User: An arginine sits on a helix of coactosin-like protein, close to a glycine, a leucine and an alanine. That surface is my target, and I have a helical minibinder for it.

Target sequence: MIFSNDSLDRDSSACTMATKIDKEACREVYNLVRDDTTDTNWASFIYENNTIVPGAYGTDYEEFKSQCKDDIRLFGFVRITTGDAMSKRAKFTLITWMGEHVSGLQRAKISTDKTLVKDVVQNFAKEFVISDPRELEEDYIRNELKKAGGANYDAQIE

Starting design: SALEAAERYLIALLRAFFDDFRARIRRRIRSARERGGGREAARQVVRQVTRESAESYRILVRAWPEVQEQMRAARAQ

Modelled complex:
Amino acid sequence: MIFSNDSLDRDSSACTMATKIDKEACREVYNLVRDDTTDTNWASFIYENNTIVPGAYGTDYEEFKSQCKDDIRLFGFVRITTGDAMSKRAKFTLITWMGEHVSGLQRAKISTDKTLVKDVVQNFAKEFVISDPRELEEDYIRNELKKAGGANYDAQIE
Amino acid sequence: SALEAAERYLIALLRAFFDDFRARIRRRIRSARERGGGREAARQVVRQVTRESAESYRILVRAWPEVQEQMRAARAQ
């Protein structure tokens, strides 16, 4: 059998299944959430045609939660204020939302898809992989971030 | 090589797919029993998870022979 570039066919099943990411667009909204001169405190990253792209962003965490339906997957980059009245701190977290009813292929791809997102979303105190809506509650996330505060700093992902 | 990376990727996907399939069934059966469900509720869980997984399984099963054939052909060069 003779091949001339057949191994590079971009229509191959492996090429088709591998997730892509629009790094430039995703970086822009990541930077928007990190920018402490804005009120924007969350951004979502969604799938369009097997490509991770920016979804929405805003100033109200409940709007992010409302996107997390049980038949979709998405990522969130969220700024949450922690600490007491004398020492408030902004902490960032990466949330992977995996709806309970997403397909088996989508669920199987999550580990490799997370690495694509982490190449863009680089600095956060903690990550969460969530399928249970109760774990999306802001108080739950804040408490988990407080537990990490003594041992973790905001700039420790490499 | 790109073909070897594709093979490793598909192997990882197959492993993750079956691990997740089993975990979803166990979790949903446990949840159903906590709500008082019996054997019929458990059978419904199995049917639903199987239905949700069928297309994904077919995609993975079809992708594997394609990569293996491409690798075989490339090695024959």

What do mutations A6V and E66A in the binder do? I only have budget for variants that improve binding, so do they qualify?

Model: They don't; predicted binding is flat. Every structure and outcome here comes from computation, with nothing measured experimentally. On binder helix 1, V6 grazes target A14 just as alanine does. On helix 2, A66 gives up glutamate's hydrogen bond to target S13, apparently at little cost. The starting sequence remains the working design, the baseline for the next step.

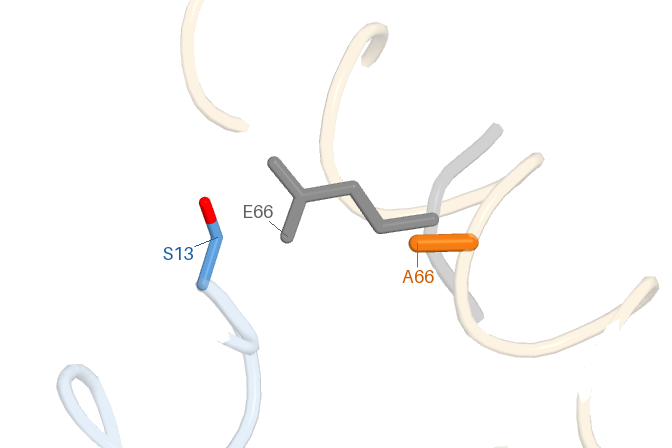
E66A near target S13, with the old side chain gray, the new one orange and target residues blue. Dashes in these pictures mark polar contacts in a single prediction; the text goes by what most predictions agree on, which may be fewer bonds.

User: Tighter or looser binding after D20T?

Model: Far looser, by prediction. D20 on helix 1 lies against that target arginine, R107, and forms a salt bridge with it. With threonine, no reliable pose emerges, plausibly because a neutral side chain cannot pair with the charge.

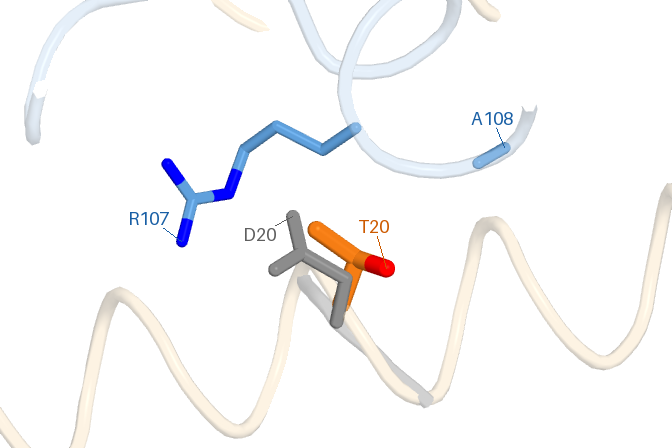
D20T overlaid on the earlier pose, beside target R107 and A108.

User: Do Q48R and Q70R compromise recognition of the target?

Model: No, predicted recognition improves, and both enter the working design. Both sit on helix 2, where position 48 makes no lasting contact before or after. Q70 only brushes target S12, whereas R70 rests against target D11 and hydrogen-bonds to its backbone. A long, positive side chain should suit this acidic loop, though neither mutation is tested alone.

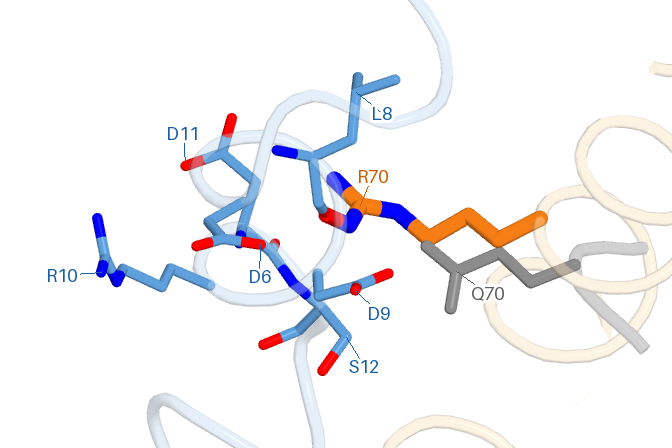
Q70R beside the target stretch that includes D9, D11 and S12.

User: D20H with L60K: keep or toss, binding-wise?

Model: Toss; predicted binding worsens sharply, with no trustworthy pose. Histidine removes the acid facing target R107, while lysine puts a charge where L60 on helix 2 meets the hydrophobic target L105. Either could be responsible.

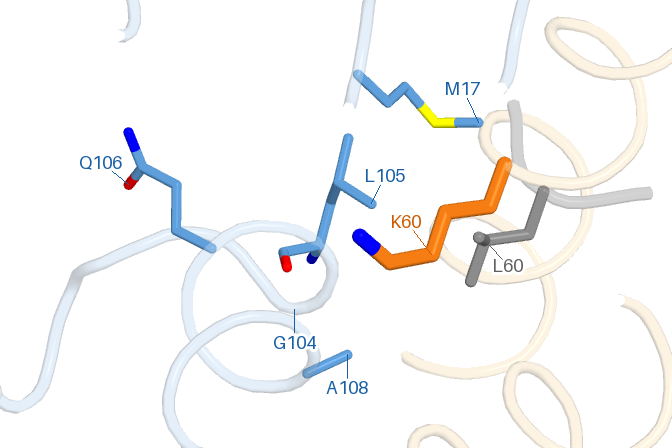
L60K overlaid on the earlier pose, near target M17 and L105.

User: Do A6L and I59D earn a place in my budget?

Model: They don't; computed binding drops steeply. L6 settles against target L8 and A14, where alanine makes only glancing contact. But I59 on helix 2 leans on target L105, and D59 hardly reaches it. The pose shifts, binder Y9 leaves target A18, and binder R70 leaves target D11. A charge beside a hydrophobic patch is the likelier culprit, though the mutations aren't separated.

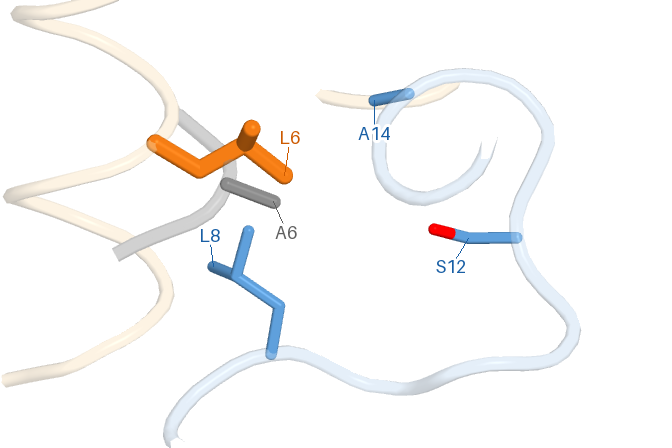
A6L near target L8, S12 and A14.

User: Is binding tighter or looser with S56D?

Model: The prediction is much looser. S56 on helix 2 nestles against target G104 and L105 and hydrogen-bonds to their backbone. Aspartate preserves the bonding but loses the snug fit to G104. Binder L13 gains contact with L105, while binder R24 slips off target R107 and R70 loses its bond to target D11. A carboxylate may be too bulky or too costly to bury here.

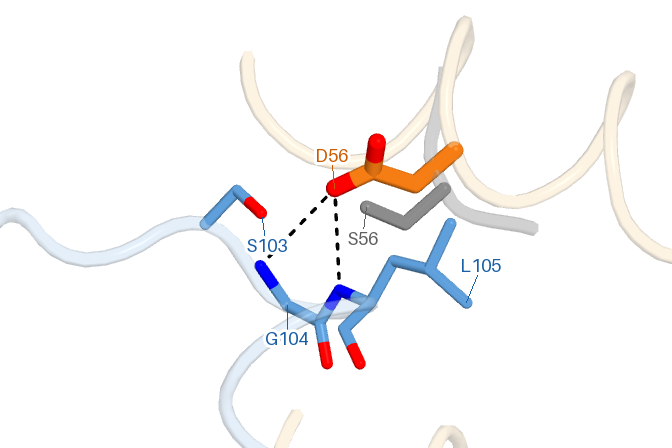
S56D beside target S103, G104 and L105.

User: Does L60Q harm recognition?

Model: Yes, predicted recognition suffers badly, and the binder has no dependable placement. Glutamine is close to leucine in size but polar, so it probably covers target L105 poorly. Together with the lysine variant, this suggests position 60 needs a hydrophobic side chain.

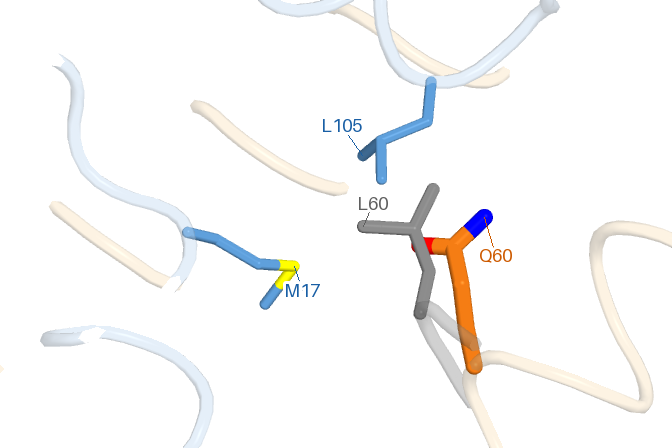
L60Q overlaid on the earlier pose, near target M17 and L105.

User: Keep or toss F17R?

Model: Toss; binding is expected to be far weaker. F17 on helix 1 lies over target G104, where the absence of a side chain lets a ring approach the backbone. Arginine yields no convincing pose, perhaps because it replaces that flat, nonpolar cover with a charge.

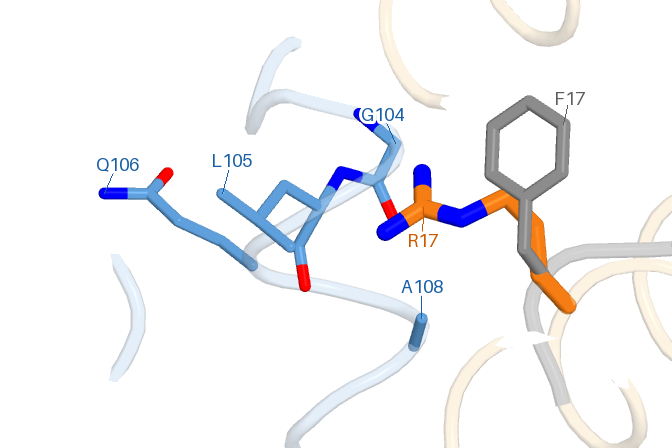
F17R overlaid on the earlier pose, near target G104, L105 and A108.

User: Are A6V and L13H worth paying for?

Model: They aren't; modelled binding falls a long way, and the pose becomes uncertain. L13 on helix 1 fits against target M17, A108 and K109, a setting that probably suits leucine better than a polar ring. A6V looks tolerated in the earlier pairing with E66A, so suspicion falls on L13H.

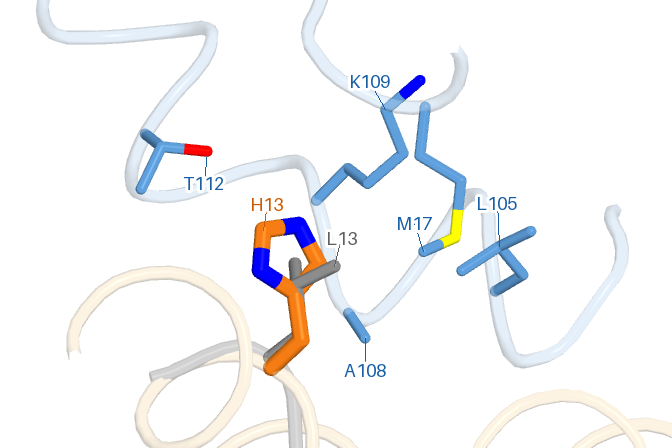
L13H overlaid on the earlier pose, among target M17, A108, K109 and T112.

User: Tighter or looser after P65E?

Model: Tighter, as predicted here, so E65 joins the working design. Neither residue holds a contact with the target, and binder Y9 and L13 actually lose touch with target M17. The contacts don't explain the gain. Removing a proline may let helix 2 adopt a more favorable shape.

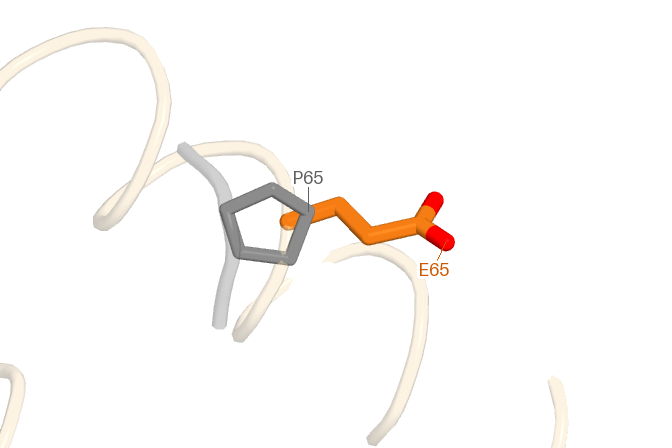
P65E, with no target residue close enough to draw.

User: Is recognition compromised by S31R with S56D?

Model: Yes, predicted recognition is weaker. S31 on helix 1 has no stable contact, and R31 adds a salt bridge to target E100. D56 keeps the backbone bonding but again loses the fit against target G104, and binder Y9 parts from target L8. The added charge pair doesn't rescue the combination.

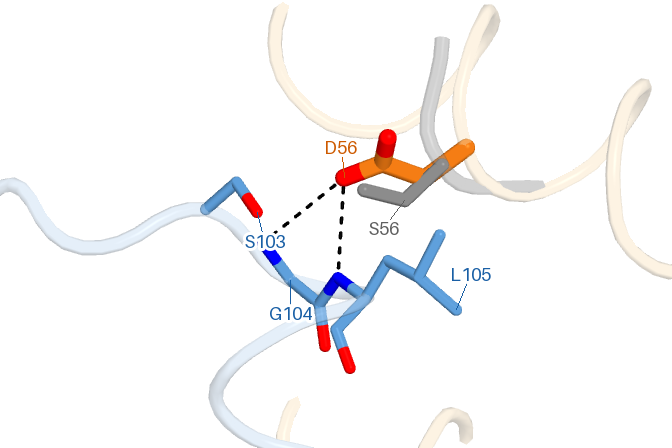
S56D, from the pairing with S31R, beside target S103, G104 and L105.

User: And S56D alone, now that E65 is in place: keep or toss?

Model: Toss; computed binding worsens. Binder L13 picks up target M17 and L105, but D56 loses contact with G104. Binder Y9 also leaves target L8, R24 leaves target R107, and R70 loses its bond to target D11. Aspartate is enough to cause a decline by itself.

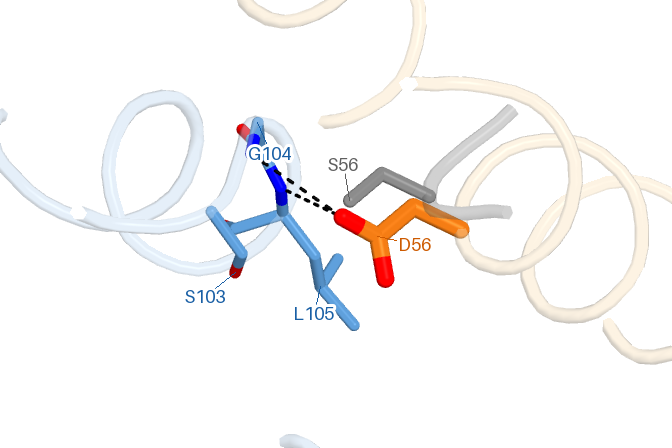
S56D alone, beside target S103, G104 and L105.

User: Would V45I with S56D make my budget?

Model: No; predicted binding goes down. Position 45 on helix 2 stays clear of the target with either residue, and D56 shows the same poorer fit to target G104. Binder Y9 gains target M17 but loses F3 and L8, and binder A2 loses its backbone hydrogen bond to target D9. Isoleucine offers no evident compensation.

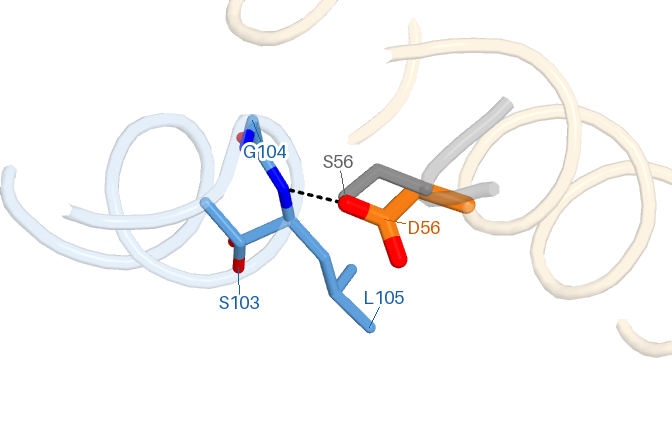
S56D, from the pairing with V45I, beside target S103, G104 and L105.

User: Does E55R make binding tighter or looser?

Model: Neither, really, in the prediction. Although it neighbors S56 on helix 2, position 55 makes no persistent target contact with either charge, which probably explains the indifference. The working design keeps E55.

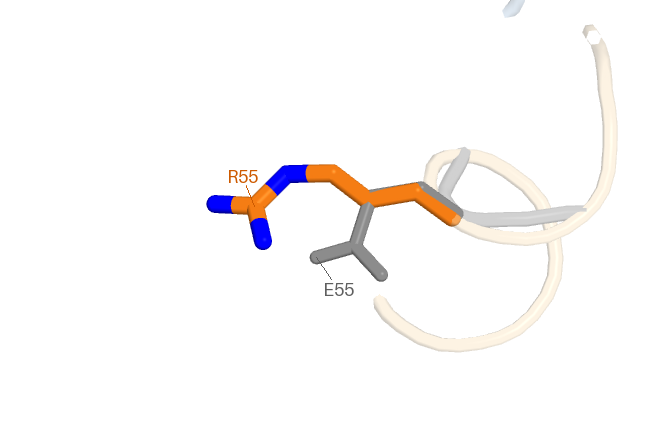
E55R, with no target residue within drawing range.

User: Does S56L compromise recognition?

Model: Yes, predicted recognition is severely compromised. Leucine still touches target G104 and L105 but cannot hydrogen-bond to their backbone. Binder F17 comes off G104, L60 comes off L105, and R28 loses its salt bridge to target E100. Aspartate retains the bonding and leucine the packing, so serine seems favored because it manages both.

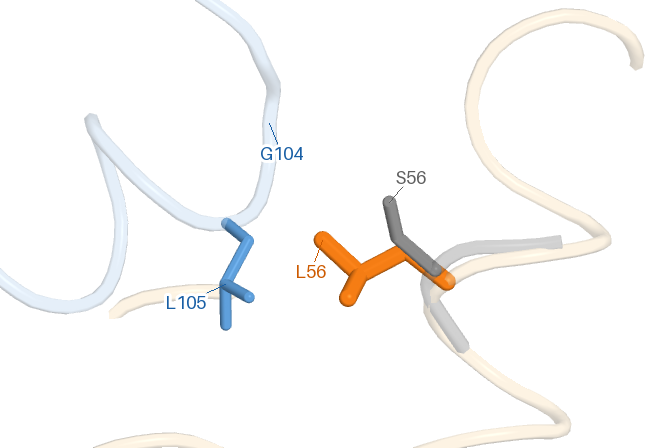
S56L near target G104 and L105, with the old binder overlaid on the new pose.

User: L13D plus A16W: keep or toss?

Model: Toss; expected binding is far worse, and no credible pose remains. L13 lies against target A108 and K109, and A16, a turn along helix 1, also meets A108. Aspartate removes hydrophobic surface and tryptophan may crowd a close fit, but their effects can't be separated.

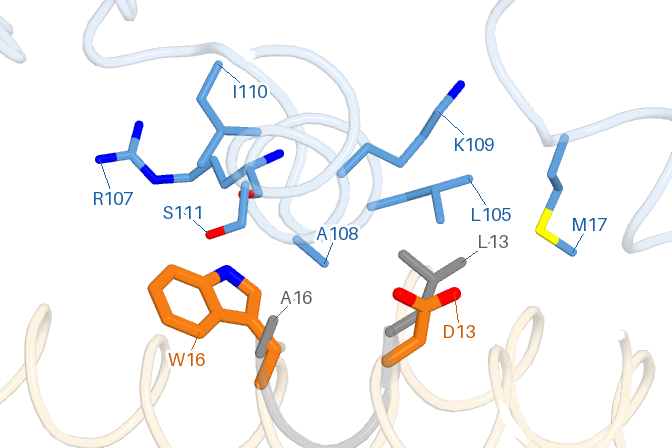
L13D and A16W overlaid on the earlier pose, near target R107, A108 and K109.

User: Do Y9Q and D20S qualify for my budget?

Model: They don't; predicted binding plunges, leaving the pose unresolved. Y9 on helix 1 spans target F3, L8, A14, A18 and T112, a largely nonpolar pocket that glutamine would probably fill poorly. Serine removes the salt bridge to target R107. Since D20T alone does comparable damage, this step can't establish how much Y9 matters.

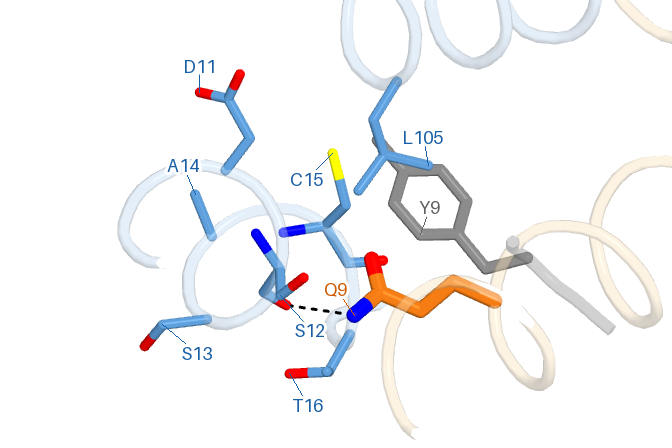
Y9Q overlaid on the earlier pose, near target S13, A14 and L105.

User: Which design comes out best, and what does this target want?

Model: The working design carrying Q48R, P65E and Q70R. Its predicted binding is far better than the start's, and its interface is modelled with confidence.

Final design: SALEAAERYLIALLRAFFDDFRARIRRRIRSARERGGGREAARQVVRRVTRESAESYRILVRAWEEVQERMRAARAQ

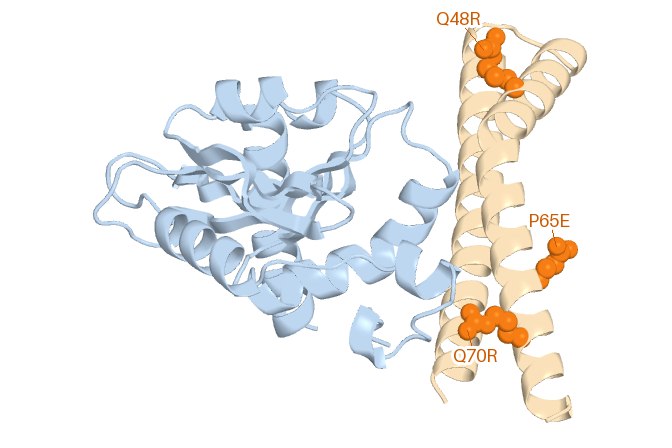
The final complex, with the target pale blue, the binder pale orange and side chains that differ from the start as orange spheres.

The predictions favor an acid at binder position 20 facing target R107, and a small hydrogen-bonding serine at 56 against target G104 and L105. Around these they favor nonpolar cover, with binder F17 over G104 and L60 on L105. With less certainty, since they change only in pairs, they favor keeping binder L13 and a small A16 at target A108, an aromatic Y9 in its pocket, and a hydrophobic I59.

At the edge, binder R70 forms salt bridges with target D9 and D11 in the final model, and binder R28 pairs with target E100. Away from the contacts, glutamate is preferred to proline at binder position 65.

The predictions argue against removing the charge at 20, enlarging 56, or putting polar side chains on the hydrophobic face. Extra contacts at the rim don't appear to repay those losses.